# Fitting a minibinder to a DUF4365 protein

A leucine sits in a surface loop of a DUF4365 domain-containing protein from Actinokineospora, a greasy side chain in a site crowded with arginines. That site is the target of a 90-residue minibinder. Every structure here comes from a model, and every effect on binding is predicted from those structures rather than measured.

Target sequence: MVDARRVLEDRAVIRVTSLFQESGHVVQKIDGHNDFGEDLYVSFTESCRPTGYTIAVQVKGGLSYRSARGYRVRVRQHAESWRKANAPVVCVVYDPTTDLLYWANASEQLRSAVSLRSIEIPRSAVLDLASVEAFVRDLREYIDDRPAGARLG

Starting binder: MSEFARRLREDYNRMKRRFLREISEMYDAHKEEKRRRGGDDDDDDDDDDDDDENDEFVEILDLLLYYFMLFDDAFQAVMRELERRERERQ

Modelled complex:
Amino acid sequence: MVDARRVLEDRAVIRVTSLFQESGHVVQKIDGHNDFGEDLYVSFTESCRPTGYTIAVQVKGGLSYRSARGYRVRVRQHAESWRKANAPVVCVVYDPTTDLLYWANASEQLRSAVSLRSIEIPRSAVLDLASVEAFVRDLREYIDDRPAGARLG
Amino acid sequence: MSEFARRLREDYNRMKRRFLREISEMYDAHKEEKRRRGGDDDDDDDDDDDDDENDEFVEILDLLLYYFMLFDDAFQAVMRELERRERERQ
């Protein structure tokens, strides 16, 4: 029998890939053999030139990620991997009933809380062609503000 | 001819929106019913979201959504082909 969550997730990965590629960014699919909880790398470009900013994206799809306040992605066994990742990890949820993508910066939430069980995604945090420029700006600012001294600017 | 294609797209999109809304409402009603049954009403809501992992009803709704998306893909492909054929007649 078809695993509904797996097939909806695969469809969501295609939607996310298309969004960033249409916006001019470079997308690399991550081999599913690793268990680090990351599906894609997205490298931001500006005027068709690389910026040096890269994020990792974890993609989920289906009704089971809906919550009372928006969407929720369980951290499960990924907490250590996501905290240690050089590239920030962003969670994206595809809701098939709205046909929209929603997002949150998981690395940011994990940094703010010691024992976070879930990444909370607000219902207002839609990721689409209209919001992708702001999304990129937010993630570039997040990366620039990290204490590692990797300022680009 | 192009009126037939336009009207078909409009009618289909209306039905699609209705279908997706009804699935969403069935899910919300199911979650509310689970909360009432599972909770003694003691505000124990922190673990309810985990139950979807093994919830057969939610799996069925996701499967319906998946197969509907396959049908939606096929519908869009048919409409693109119809429009291509109309352009060739021009």

The binder has two helices joined by a long acidic loop. Helix 1 meets target L63, R66 and T97. Helix 2 also covers target L63 and runs along target A4, V7, L8 and R11, while the loop reaches target R74, R76 and R117.

Each mutant is compared with the baseline, the best design so far, which begins as the starting binder. All swaps are in the binder.

## D50Q

Swapping the loop's D50 for glutamine leaves predicted affinity about level. The aspartate forms a salt bridge with target R74, whereas the neutral glutamine only grazes target R74 and R76. The bridge appears to be worth little, as is common for charge pairs exposed to water. The baseline stays.

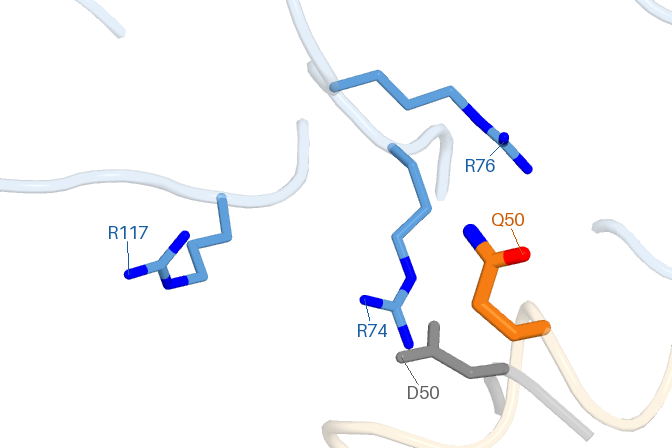
D50Q near target R74, R76 and R117, with the old side chain in gray, the new one in orange and target residues in blue. These views use one predicted model apiece and draw its polar contacts as dashes; the text counts only contacts that most of the models share.

## M69V

With M69V in helix 2, predicted binding is weaker. Methionine lies against target L8, R11 and Y94, but the shorter valine reaches only R11. Lost packing with nothing gained in return is a plausible cause, and valine's branched shape is also less suited to a helix. The swap is dropped.

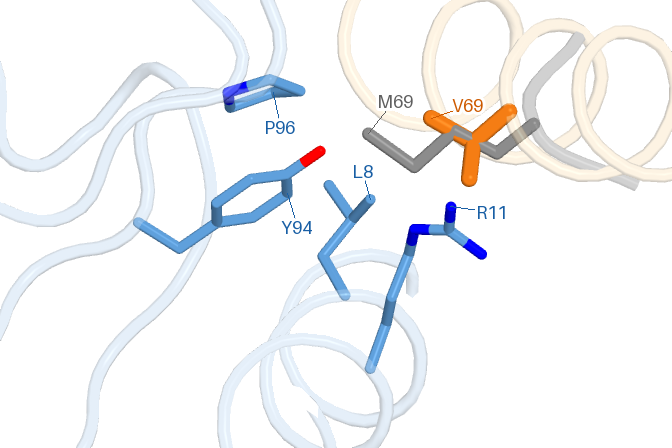
M69V beside target L8, R11, Y94 and P96.

## E53Y

The loop swap E53Y makes little difference to predicted binding. A salt bridge to target R76 gives way to tyrosine packing against target R5, and binder D62 loses touch with target G62. The gains and losses may cancel, or all may be minor. The baseline keeps E53.

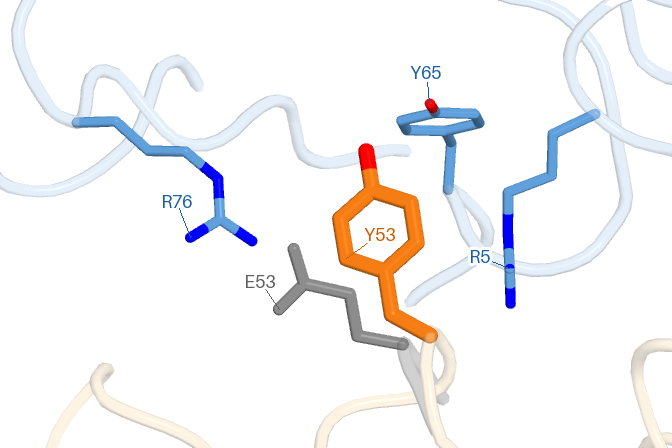
E53Y with target R5, Y65 and R76.

## L20A, D50L and M69K

Predicted affinity holds steady when L20A in helix 1, D50L in the loop and M69K in helix 2 come together. A20 still rests on target T97, although binder S24 no longer does, and L50 gives up the bridge to target R74.

K69 loses methionine's contacts with target L8 and Y94 and puts a positive charge beside target R11, but it also pairs with target D99. That salt bridge may offset the losses. None of these swaps is kept.

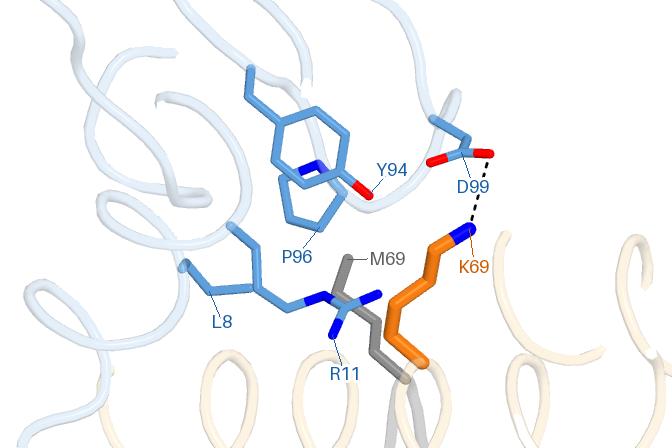
M69K among target L8, R11, Y94 and D99.

## L61A, Y66H and D73Y

Combining L61A, Y66H and D73Y in helix 2 makes predicted affinity fall sharply. A61 hardly reaches target L63, and Y73 finds no stable partner to replace the salt bridge with target R11. H66 keeps target V7 and adds L8, while binder M69 loses target Y94.

New polar contacts from binder K31 and D50 evidently do not compensate. Losing both packing and a charge pair could explain the drop, but no single swap can be blamed, and all are discarded.

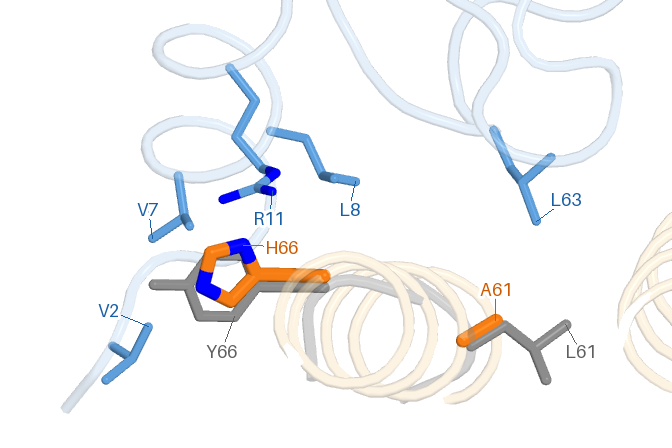
Y66H and L61A with target V2, V7, L8, R11 and L63.

## S24Q

Predicted binding weakens with S24Q in helix 1. Serine hydrogen-bonds to target R66 and sits against target T97. Glutamine hydrogen-bonds to both, which looks attractive, but it also lies along R66, and binder D28 loses its salt bridge to that arginine. The longer side chain seems to gain its contacts at a neighbor's expense, so S24 stays.

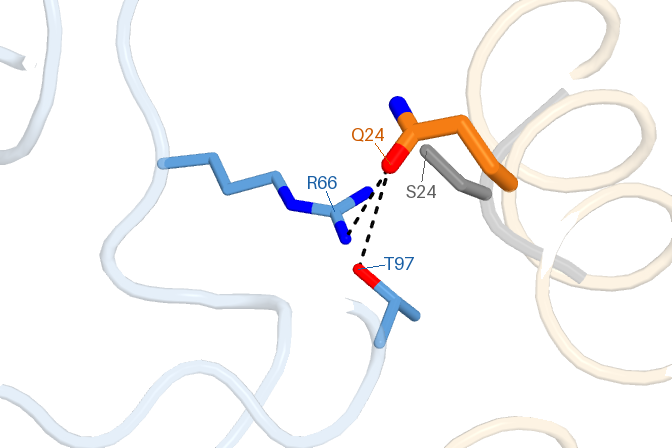
S24Q beside target R66 and T97.

## D50E

D50E leaves predicted affinity essentially unchanged. Glutamate preserves the charge of this loop position, yet it loses the bridge to target R74 and makes no lasting contact of its own. Again that bridge looks dispensable, and the baseline stands.

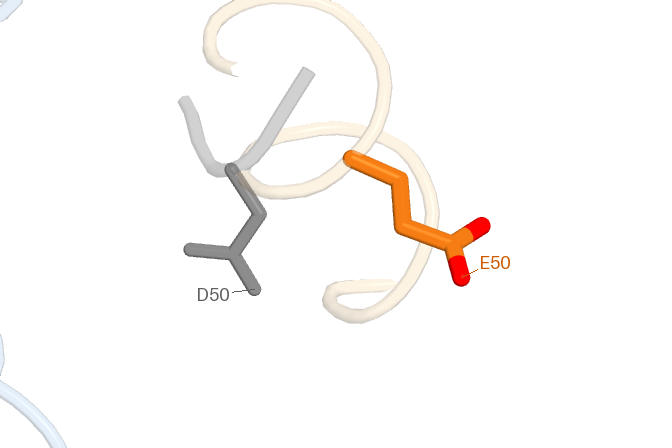
D50E, with the old binder laid onto the new pose and no target residue close enough to be drawn.

## V58I, E59L and L65V

The helix 2 mutant carrying V58I, E59L and L65V has weaker predicted binding. I58 and L59 make fuller contact than their predecessors, against target S64 and R5 respectively, and binder D49 picks up target R74.

However, where L65 spans target L63, P96 and T97, valine touches only P96. Leucine's reach across this patch may matter more than the additions, though the swaps are not tested separately. The mutant is set aside.

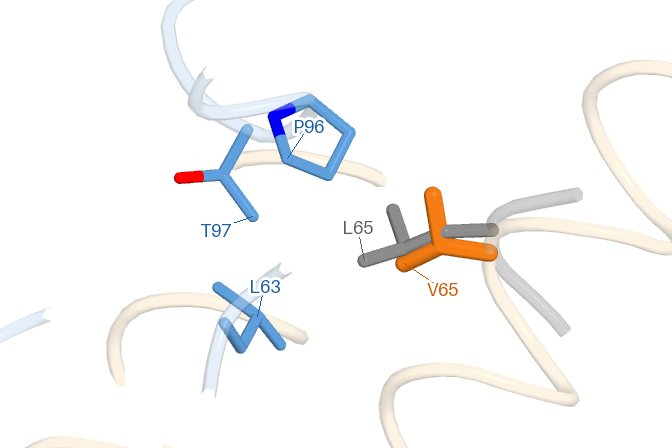
L65V facing target L63, P96 and T97.

## E53A, M69A and D73M

Predicted affinity falls with E53A in the loop plus M69A and D73M in helix 2. The salt bridges from E53 to target R76 and from D73 to target R11 disappear. A69 keeps contact with target R11 but cannot reach L8 or Y94. Since the E53 bridge goes without penalty in E53Y, the helix 2 losses are the likelier cause. The baseline is unchanged.

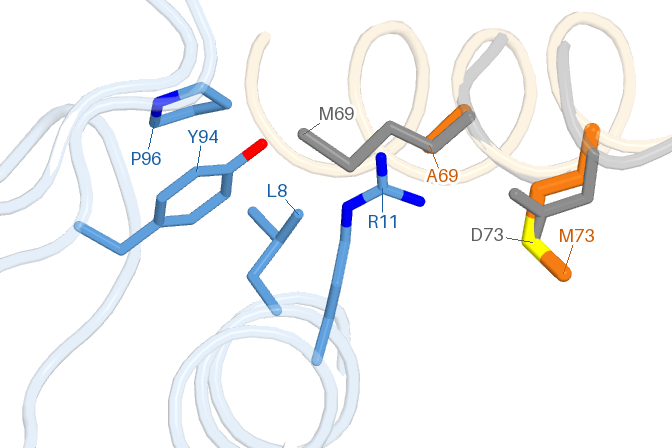
M69A and D73M near target L8, R11, Y94 and P96.

## D47P, L63N and D73S

With D47P in the loop and L63N and D73S in helix 2, predicted binding is much weaker. In the baseline, D47 pairs with target R117, binder L63 covers target V2 and A4, and D73 pairs with target R11.

The mutant cannot be placed reliably on the target, so its contacts are unknown. Removing those charges while making a hydrophobic contact polar may simply leave too little to hold it. Nothing carries forward.

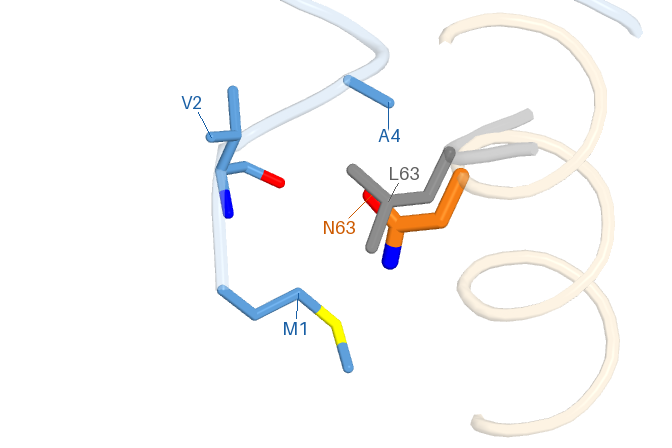
Binder L63N with target M1, V2 and A4.

## I23L, D50W and D73Y

Together, I23L in helix 1, D50W in the loop and D73Y in helix 2 lower predicted affinity. L23 settles against target L63, but neither new aromatic residue replaces its aspartate's salt bridge, to target R74 or R11.

The binder also shifts. Its K31 and D62 gain polar contacts, while its Y27 loses a hydrogen bond to the backbone of target L63 and its packing on target R66. Every mutant lacking D73 has fared worse, which suggests that this acid matters, although it is never changed alone. These swaps are dropped.

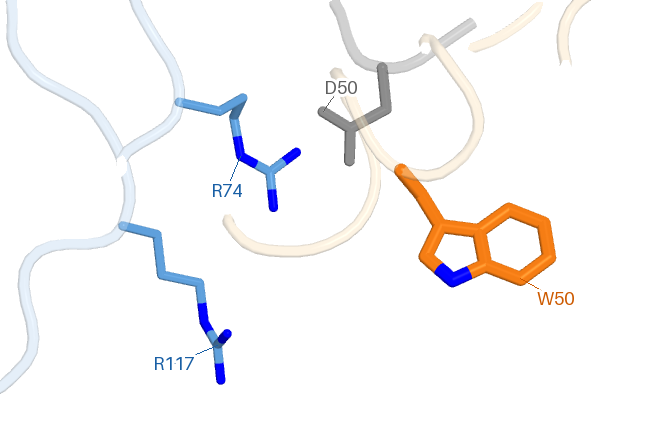
D50W near target R74 and R117.

## D50S

Predicted binding is about the same with D50S. The small, neutral serine loses the bridge to target R74 and finds no steady substitute. This loop position appears indifferent to both charge and length, and the baseline keeps its aspartate.

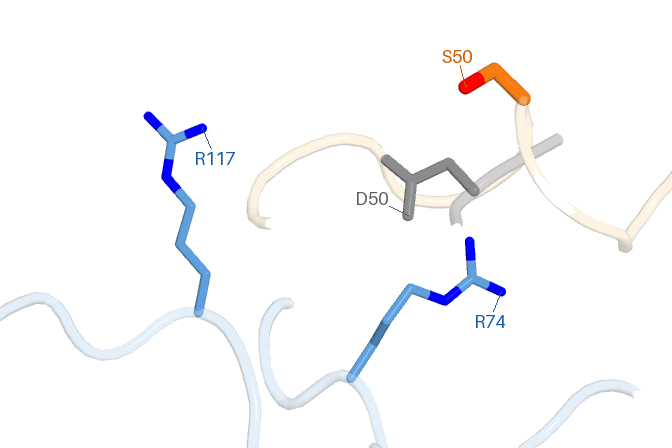
D50S with target R74 and R117.

## D52F

D52F, also in the loop, has no clear effect on predicted affinity. Aspartate rests against target S64, whereas phenylalanine only brushes target R5 and S64. Binder S24 adds a backbone hydrogen bond with target R66. The ring apparently finds no pocket in which to bury itself, and it is not adopted.

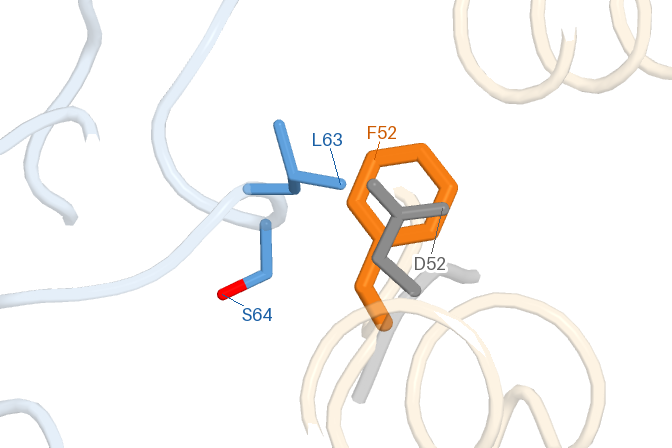
D52F beside target L63 and S64.

## V58T, Y66A and M69A

Predicted affinity rises with V58T, Y66A and M69A in helix 2, and this mutant becomes the baseline. T58 makes fuller contact with target S64. Where Y66 touches only target V7, A66 nestles against A4, V7 and L8. A69 gives up target L8 and Y94 but stays on R11 and adds a backbone hydrogen bond to it.

The pose shifts, bringing binder L63 from target A4 to M1, and binder Y67 onto target V2 with a hydrogen bond to its backbone. Binder D52 and E53 lose their contacts with target S64 and R76.

Smaller side chains probably let the helix sit closer. M69A also appears in an earlier mutant with weaker predicted binding, where Y66 is still present, so its value seems to depend on its neighbors. The credit belongs to the combination.

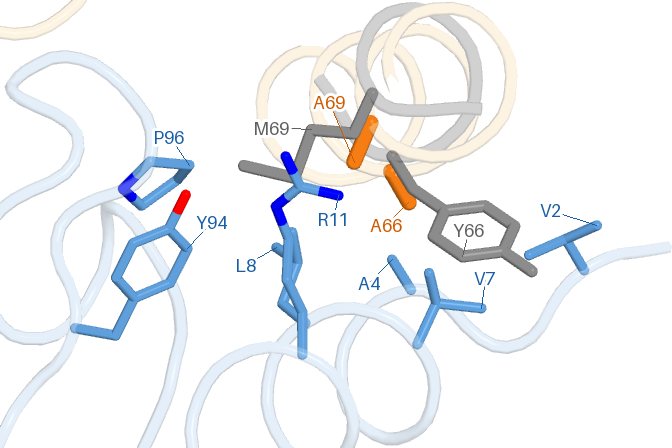
Y66A and M69A along target V2, A4, V7, L8 and R11.

## D46Q, L65F and A66F

On the new baseline, D46Q in the loop with L65F and A66F in helix 2 makes predicted binding far weaker. Before the swaps, D46 forms a salt bridge with target R72, L65 fits against target L63, P96 and T97, and A66 against target A4, V7 and L8.

No dependable bound arrangement emerges for the mutant. Adjacent phenylalanines may be too bulky for this close-fitting face, and the lost charge could contribute. All are discarded.

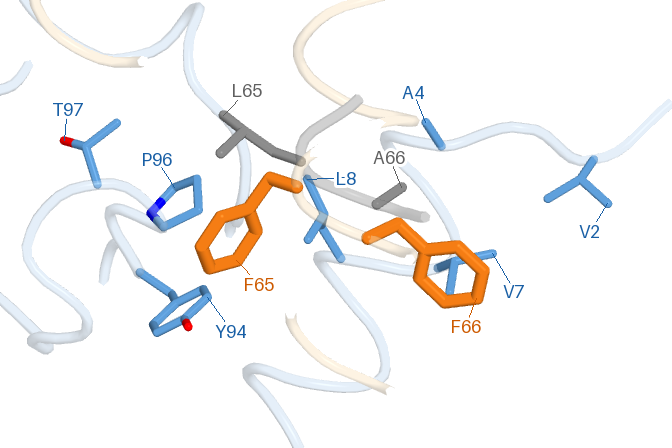
L65F and A66F with target A4, V7, L8, P96 and T97.

## S24K, D47S and L61G

Predicted affinity drops for S24K in helix 1, D47S in the loop and L61G in helix 2. K24 lies against target R66 and T97 without serine's hydrogen bond, and binder Y27 loses its bond to the backbone of target R66. S47 gives up a salt bridge to target R117 and a hydrogen bond to target S118.

Position 61 scarcely meets the target either way, though glycine may loosen the helix. Any of these could contribute, and the baseline stays.

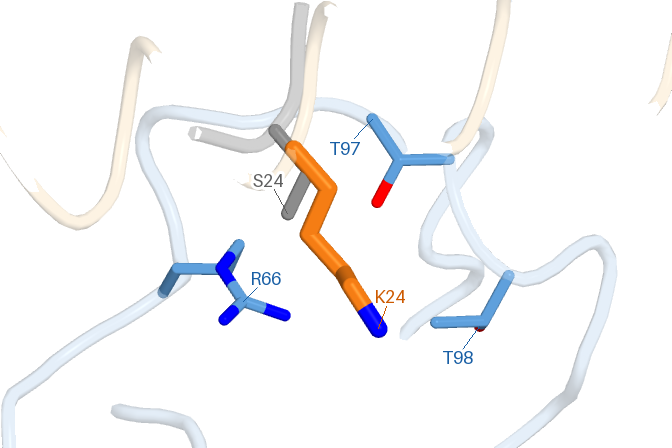
S24K near target R66, T97 and T98.

## D62L

With D62L alone in helix 2, predicted binding is stronger. Aspartate touches target L8 and hydrogen-bonds to the backbone of target L63, while leucine packs against that same L63. A nonpolar side chain probably suits this spot because, unlike a carboxylate, it costs little to remove from water.

Farther away, binder K16 forms a salt bridge with target D99, and binder D72 with target R15, while binder Y27, T58 and A66 give up some contact. The benefit may therefore be partly indirect. D62L joins the baseline.

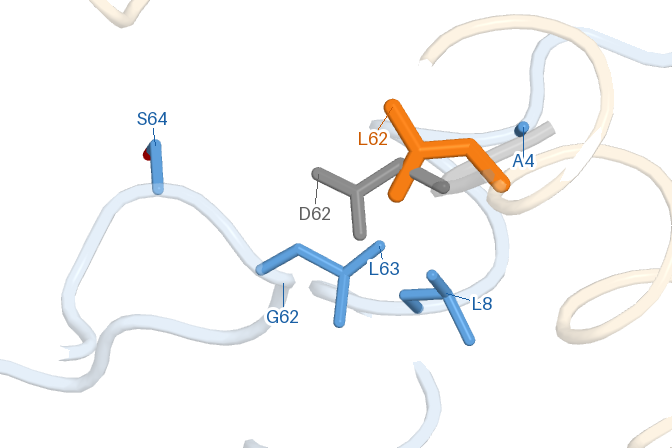
D62L among target A4, L8, G62, L63 and S64.

## A5L, D43E and D49E

A5L in helix 1, with D43E and D49E in the loop, leaves predicted affinity about where it is. Positions 5 and 43 have no lasting contact with the target before or after. The longer E49 reaches target R74, to no evident benefit, and the swaps are not kept.

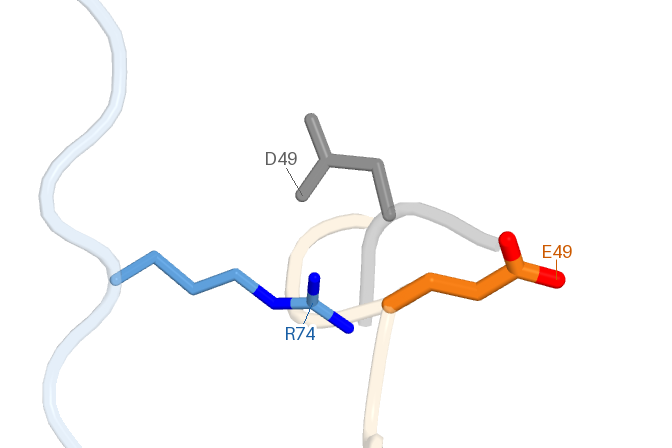
D49E near target R74, with the old binder laid onto the new pose.

## The final design

The best design carries V58T, D62L, Y66A and M69A. Its predicted binding is much stronger than the starting binder's, and its interface is modelled with confidence.

Final sequence: MSEFARRLREDYNRMKRRFLREISEMYDAHKEEKRRRGGDDDDDDDDDDDDDENDEFTEILLLLLAYFALFDDAFQAVMRELERRERERQ

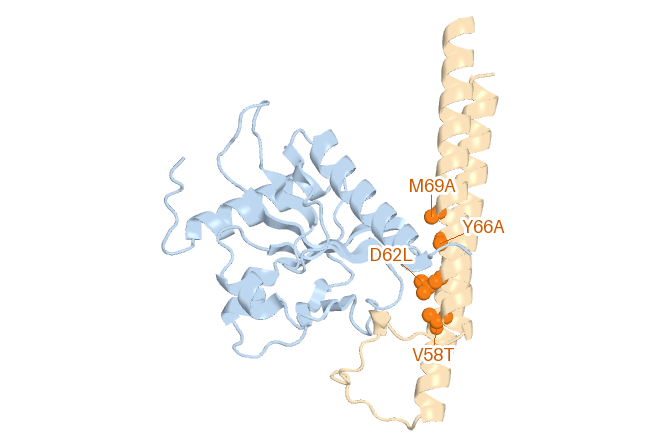
The final complex, with the target in pale blue, the binder in pale orange and side chains that differ from the start as orange spheres.

## What this target wants

The predictions favor a close-fitting nonpolar core. Binder Y27, L62 and L65 gather around target L63, and L65 also spans target P96 and T97. Along the target's A4, V7 and R11, they favor alanines at binder positions 66 and 69, introduced together with T58. In that arrangement, binder L63, Y67 and L70 cover target M1, V2 and V7.

Around the core, the favored design supplies polar partners: a small S24 and an acidic D28 for target R66, D72 and D73 for target R11, D72 also for R15, and K16 for target D99. In the loop, D47 pairs with target R117 and may be worth preserving, while positions 50, 52 and 53 tolerate the single swaps tried without improving.

The predictions argue against lengthening S24 or putting valine at 69. With less certainty, because these swaps come in groups, they also discourage removing the acids at 47 and 73, making binder L63 polar, replacing L65 with valine or phenylalanine, and restoring a large ring at 66 once the helix has shifted.